Nanobody variants against 6-carboxy-5,6,7,8-tetrahydropterin synthase

The target was 6-carboxy-5,6,7,8-tetrahydropterin synthase.

Target sequence: MFAVKIRESIMIAHSLPDPFFGPAQNMHGATYVVDVEFQSPGLTAQNVVLDIGEAKAVTQKVLANLNYKNLDEEPQFSGQLTTTEFLAKHIHDEIKMITADVFSGTINVCLGETHDAWASYQGS

Starting nanobody, numbered sequentially along the chain: QLQLVESGGGLVQAGGSMRLSCAASRNIRLIDMGWHRQAPGKQRELVAKIFFGAITYADSVKGRFTISRDNTKNTVYLQMNSLKVEDTAVYYCAAYETLTNTDYWGQGTQVTVSS

In silico complex, binder last:
Amino acid sequence: MFAVKIRESIMIAHSLPDPFFGPAQNMHGATYVVDVEFQSPGLTAQNVVLDIGEAKAVTQKVLANLNYKNLDEEPQFSGQLTTTEFLAKHIHDEIKMITADVFSGTINVCLGETHDAWASYQGS
Amino acid sequence: QLQLVESGGGLVQAGGSMRLSCAASRNIRLIDMGWHRQAPGKQRELVAKIFFGAITYADSVKGRFTISRDNTKNTVYLQMNSLKVEDTAVYYCAAYETLTNTDYWGQGTQVTVSS
Repeated sequence: MFAVKIRESIMIAHSLPDPFFGPAQNMHGATYVVDVEFQSPGLTAQNVVLDIGEAKAVTQKVLANLNYKNLDEEPQFSGQLTTTEFLAKHIHDEIKMITADVFSGTINVCLGETHDAWASYQGS
Repeated sequence: QLQLVESGGGLVQAGGSMRLSCAASRNIRLIDMGWHRQAPGKQRELVAKIFFGAITYADSVKGRFTISRDNTKNTVYLQMNSLKVEDTAVYYCAAYETLTNTDYWGQGTQVTVSS
């Protein structure tokens, strides 16, 4: 399995209004390190998984829609608990849709808020 | 610097078709591209945009217009079918370069749909 990984970061604000989350029910900020990994069993004729410039451009475009945003004010997340796992899947789904014409492999999105706690989503 | 030059506009009968082209002065492969239009007395509105495989259309043109691009020619197209008098406007090509936080606009091309 070959892979290309793009690392970026975002800062967001949100609340998780459910008693399960205790203090996180209140508005707070989070900074995520975001790893997007493109995985393929084979290489192209140019011996790449995909063009790294394309991978980076798409990742940056998707993350720009979240970066420096209050997610509670985003209509697309209305009624949703924007947990780390939920955001990992959201970012994955957006990147997969955008790259469908240039990449057919597996995408894994991992978000870390701290050095010791991470959540991820891998689609098929 | 990115320069955009629209072409293909003109007069067409209602129900007809027309294709607009936007030639870019440099490679557009990694750039979010789009078409906007401005009818007389109205605000400029988004018509369509394309970034890799992600395409967005205004509700008023869905099913009638198709945006596409040819990266080898650095050109973006807008295929307009089933044209209506309401589609009469100046159509502008736009490029939205996120990394430089810069938007680029063409001069516009007039499309006039007659009954």

All structures and outcomes here were predicted by a model, and none was measured in an experiment.

The first mutant was p.Gly53His in CDR2, where the binder's glycine made a backbone-to-backbone hydrogen bond with target Ile98. It underperformed the starting design in silico. The model could not place it reliably, perhaps because a histidine ring was too bulky where the two backbones met.

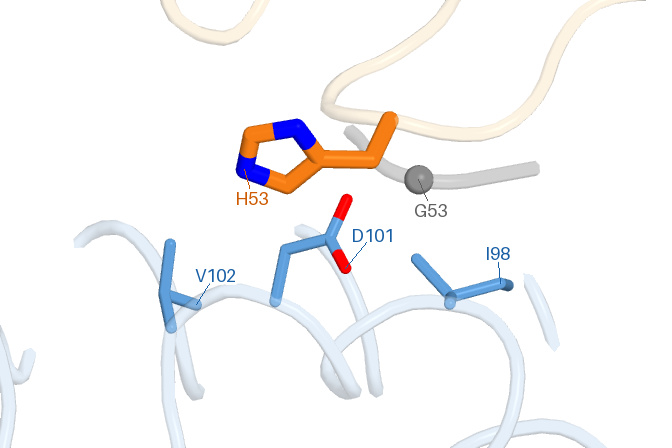
The p.Gly53His change, with the old residue in gray, the new one in orange and target Ile98, Asp101 and Val102 in blue. Here and below, any dashes link polar atoms that lie close in one sampled model; the text follows the consensus of the predictions, so the two can differ.

In CDR3, p.Leu99Phe replaced a leucine that rested against target Gln60. Predicted affinity was essentially unchanged, and the starting design remained the incumbent. Phenylalanine touched the same glutamine, so the larger ring apparently added nothing useful.

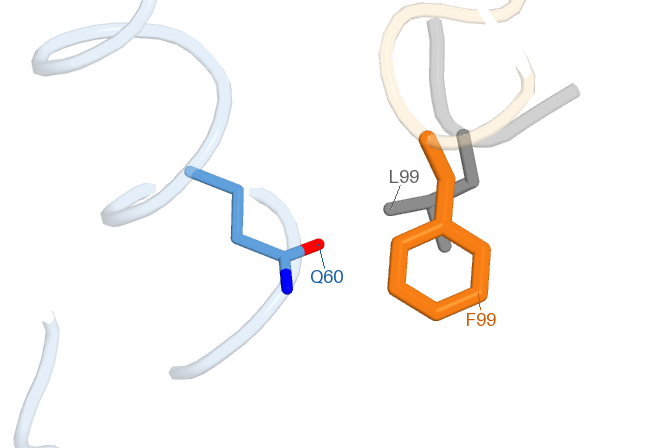
Binder p.Leu99Phe beside target Gln60.

The change p.Arg29Ser removed a CDR1 arginine that formed salt bridges with target Asp51 and Glu54. This was computed to be unfavorable. No dependable binding mode emerged, and a short, neutral serine probably could not replace the charge pairing.

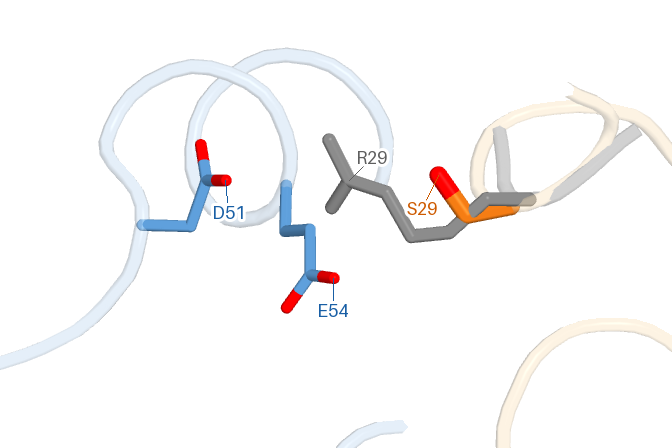
Binder p.Arg29Ser with target Asp51 and Glu54.

Next door, p.Leu30Phe enlarged a leucine that lay against Gly53, Glu54 and Ala57 on a target helix. The mutant was inferior by the score. Its placement was uncertain, though a rigid ring may have fitted poorly so close to the helix backbone.

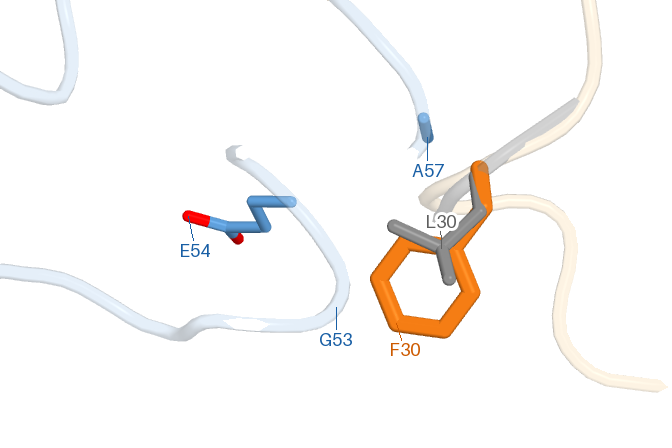
Binder p.Leu30Phe laid onto the earlier pose, with target Gly53, Glu54 and Ala57.

With p.Arg29Tyr, an aromatic residue took the place of the arginine that paired with target Asp51 and Glu54. Predicted affinity decreased, and the model again found no convincing complex. Since neither a small nor a large neutral residue matched arginine, positive charge was the likely requirement.

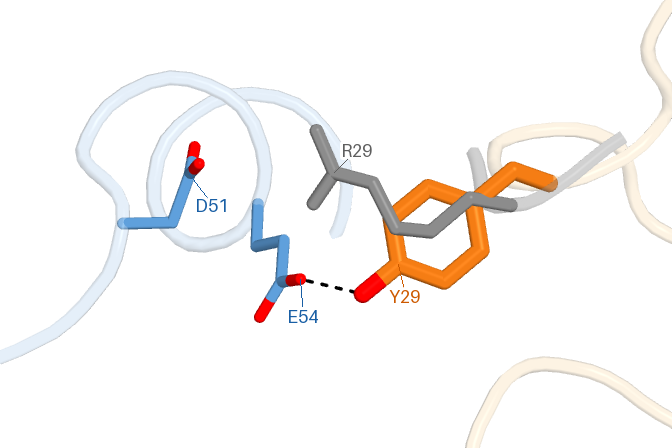
Binder p.Arg29Tyr near target Asp51 and Glu54.

In CDR2, p.Phe51Tyr added a hydroxyl to a ring nestled among target Ala57, Val58, Lys61 and Ile98. The change was predicted to be harmful. The resulting geometry was unreliable, but a polar group was plausibly costly to bury in this mostly nonpolar spot.

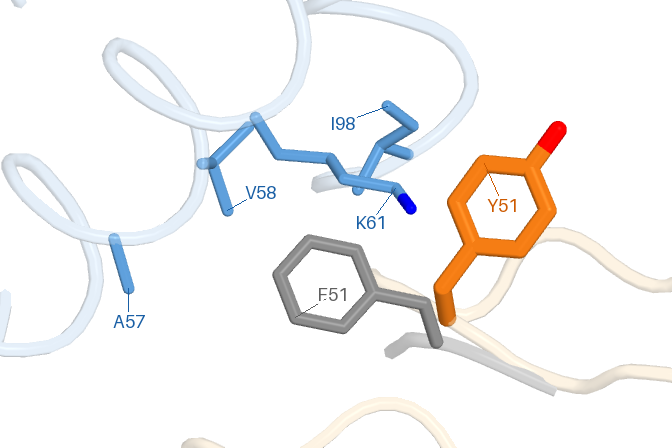
Binder p.Phe51Tyr overlaid on the earlier pose, with target Ala57, Val58, Lys61 and Ile98.

The mutant p.Asp32Glu lengthened a CDR1 acid that formed a salt bridge with target Lys61. It outperformed the starting design in silico and became the incumbent. Glutamate kept the salt bridge and also packed against the lysine, while binder Tyr96 gained contact with target Lys61 and binder Thr98 with target Gln60. The extra methylene may have let the charges pair in a geometry that allowed CDR3 to settle closer.

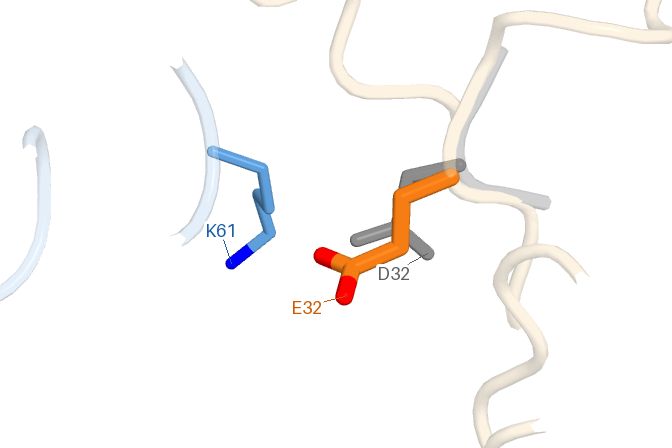
Binder p.Asp32Glu with target Lys61.

On that background, p.Glu32Tyr exchanged the glutamate, with its packing and salt bridge to target Lys61, for a neutral ring. Predicted affinity decreased sharply. There was no trustworthy structure to inspect, but losing the lysine's charge partner was a likely cause, possibly compounded by bulk.

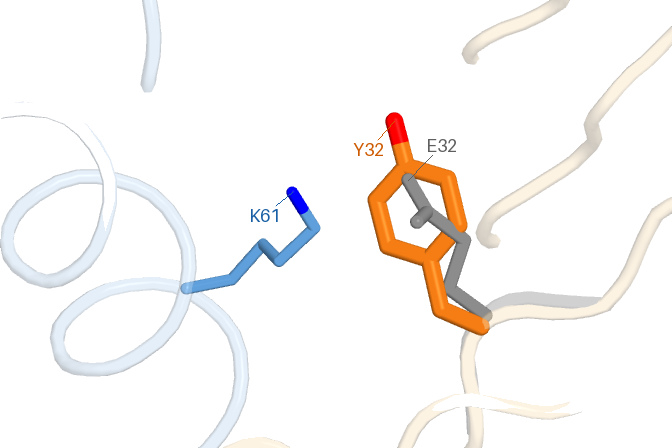
Binder p.Glu32Tyr superimposed on the earlier pose, beside target Lys61.

The change p.Glu32Arg reversed the charge of the same glutamate opposite target Lys61. This mutant was far inferior by the score and could not be positioned with confidence. Arginine would be expected to repel the lysine, consistent with a preference for an acid here.

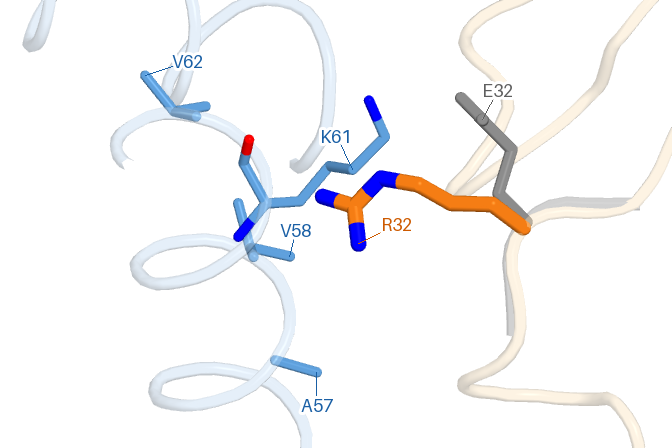
Binder p.Glu32Arg laid onto the earlier pose, with target Ala57, Val58, Lys61 and Val62.

In CDR3, p.Thr98Pro replaced a threonine that touched target Gln60 and Lys61. Predicted affinity increased greatly, and the proline was carried forward alongside Glu32. Pro98 kept both contacts and added target Ala57, which binder Leu99 now reached as well, although Glu32 lost its packing against target Lys61. The proline ring probably offered a compact nonpolar surface to the helix, and it may also have stiffened the loop in a suitable shape.

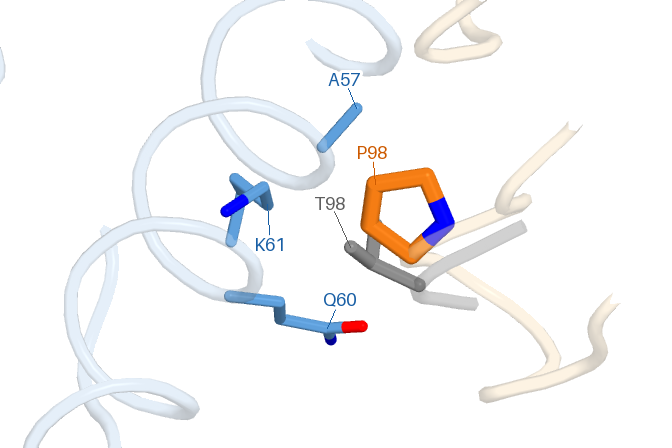
Binder p.Thr98Pro with target Ala57, Gln60 and Lys61.

The mutant p.Phe52Leu shrank a CDR2 side chain that spanned target Glu54, Val58, Ile98 and Val102. It underperformed the new incumbent in silico. Leucine still met target Glu54 and Ile98 but lost Val58 and Val102. Poorer coverage of this hydrophobic patch seemingly outweighed the return of packing between binder Glu32 and target Lys61.

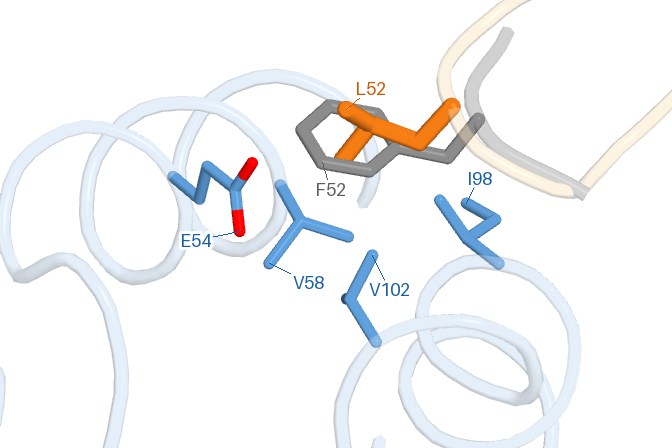
Binder p.Phe52Leu among target Glu54, Val58, Ile98 and Val102.

With p.Pro98Ser, a small polar residue replaced the proline lying on target Ala57, Gln60 and Lys61. The change was computed to be strongly unfavorable. Serine only grazed Lys61, binder Tyr96 lost that lysine, and binder Leu99 lost its contact with target Lys56. A close approach of like charges, binder Lys49 and target Lys61, also disappeared, evidently without compensating. The spread of losses suggested that proline had supported the surrounding loop.

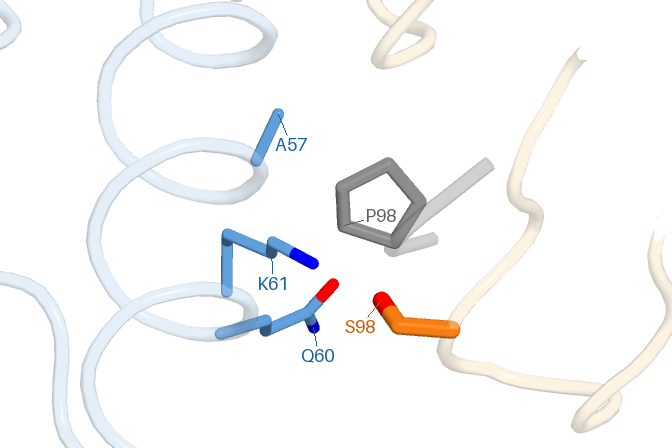
Binder p.Pro98Ser with target Ala57, Gln60 and Lys61.

Back in CDR2, p.Phe51Gln put an amide in place of the ring that contacted target Ala57, Val58, Lys61 and Ile98. It was predicted to be very harmful, and the model settled on no reliable arrangement. Glutamine presumably lacked the broad nonpolar face this site favored.

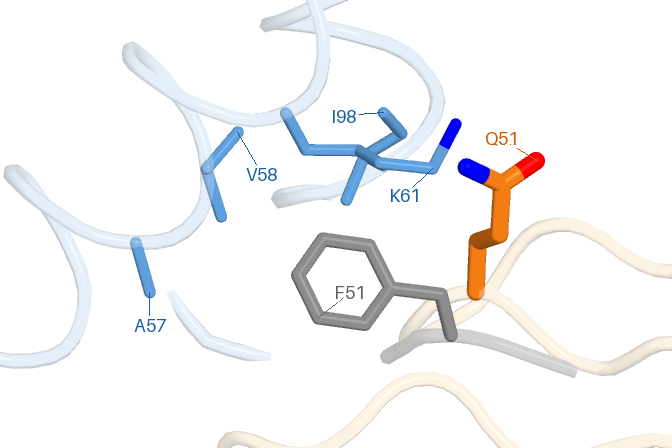
Binder p.Phe51Gln overlaid on the earlier pose, with target Ala57, Val58, Lys61 and Ile98.

The change p.Phe51Tyr was then tried with Glu32 and Pro98 in place, again altering the ring among target Ala57, Val58, Lys61 and Ile98. By the score, it was far inferior to the incumbent. Tyrosine hydrogen-bonded to the target backbone at Ala57 and Val58 and packed against Val58, Lys61 and Ile98, while binder Glu32 regained packing with that lysine. These contacts did not explain the drop. One possibility was that bonds to an already hydrogen-bonded helix did not repay the cost of stripping water from the hydroxyl.

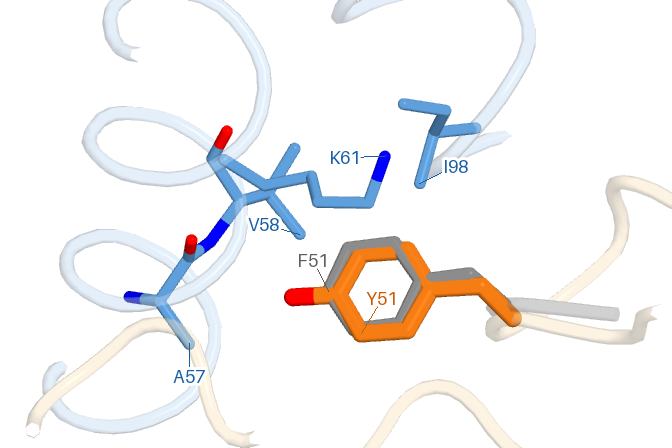
Binder p.Phe51Tyr among target Ala57, Val58, Lys61 and Ile98.

The mutant p.Gly53Ala added a methyl group to the binder glycine whose backbone bonded to target Ile98. It was superior by the score and became the incumbent. Alanine preserved the hydrogen bond and gained contact with target Asp101, and binder Glu32 again packed against target Lys61. Taken with the histidine result, this suggested room for a small side chain but not a bulky one.

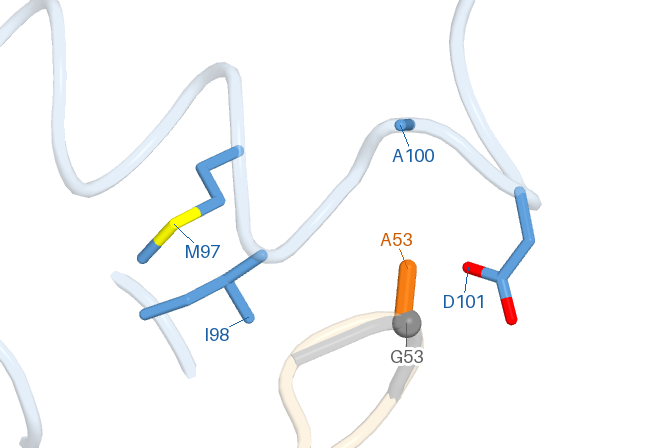
Binder p.Gly53Ala with target Met97, Ile98, Ala100 and Asp101.

In CDR3, p.Leu99Lys put a charge in place of the leucine, which by now lay against target Lys56 and Ala57. The change was predicted to be harmless but no help, so leucine stayed. Lysine only brushed target Gln60, implying that the leucine's contacts had contributed little.

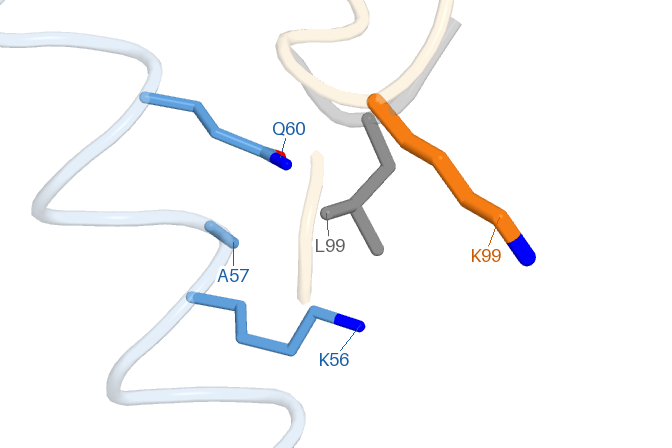
Binder p.Leu99Lys near target Lys56, Ala57 and Gln60.

The best design overall was p.Asp32Glu/p.Gly53Ala/p.Thr98Pro. It far outperformed the starting nanobody in silico, and its interface was predicted with confidence.

Final sequence: QLQLVESGGGLVQAGGSMRLSCAASRNIRLIEMGWHRQAPGKQRELVAKIFFAAITYADSVKGRFTISRDNTKNTVYLQMNSLKVEDTAVYYCAAYEPLTNTDYWGQGTQVTVSS

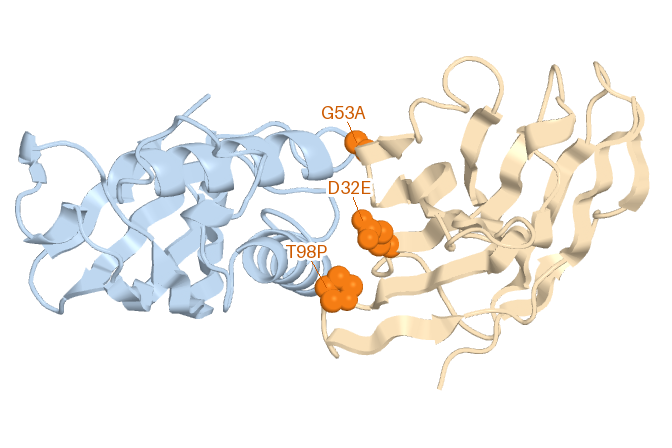
The whole final complex, with the target in pale blue, the binder in pale orange and the side chains of p.Asp32Glu/p.Gly53Ala/p.Thr98Pro as orange spheres.

For this target, the predictions favored a hydrophobic center flanked by complementary charges. Binder Phe51 and Phe52 covered the patch formed by target Ala57, Val58, Ile98 and Val102, with binder Leu30 against the helix nearby. On the flanks, the model preferred arginine at binder position 29, facing target Asp51 and Glu54, and glutamate over aspartate at position 32, facing target Lys61. It also favored proline at binder position 98, against the helix, and alanine at position 53, beside the backbone hydrogen bond to target Ile98. Binder position 99 was tolerant, accepting phenylalanine or lysine about as well as leucine.

The binder changes to avoid, according to the predictions, were neutralizing position 29, neutralizing or reversing the charge at 32, adding polarity at 51, shrinking 52, placing rings at 30 or 53, and using a small polar residue at 98.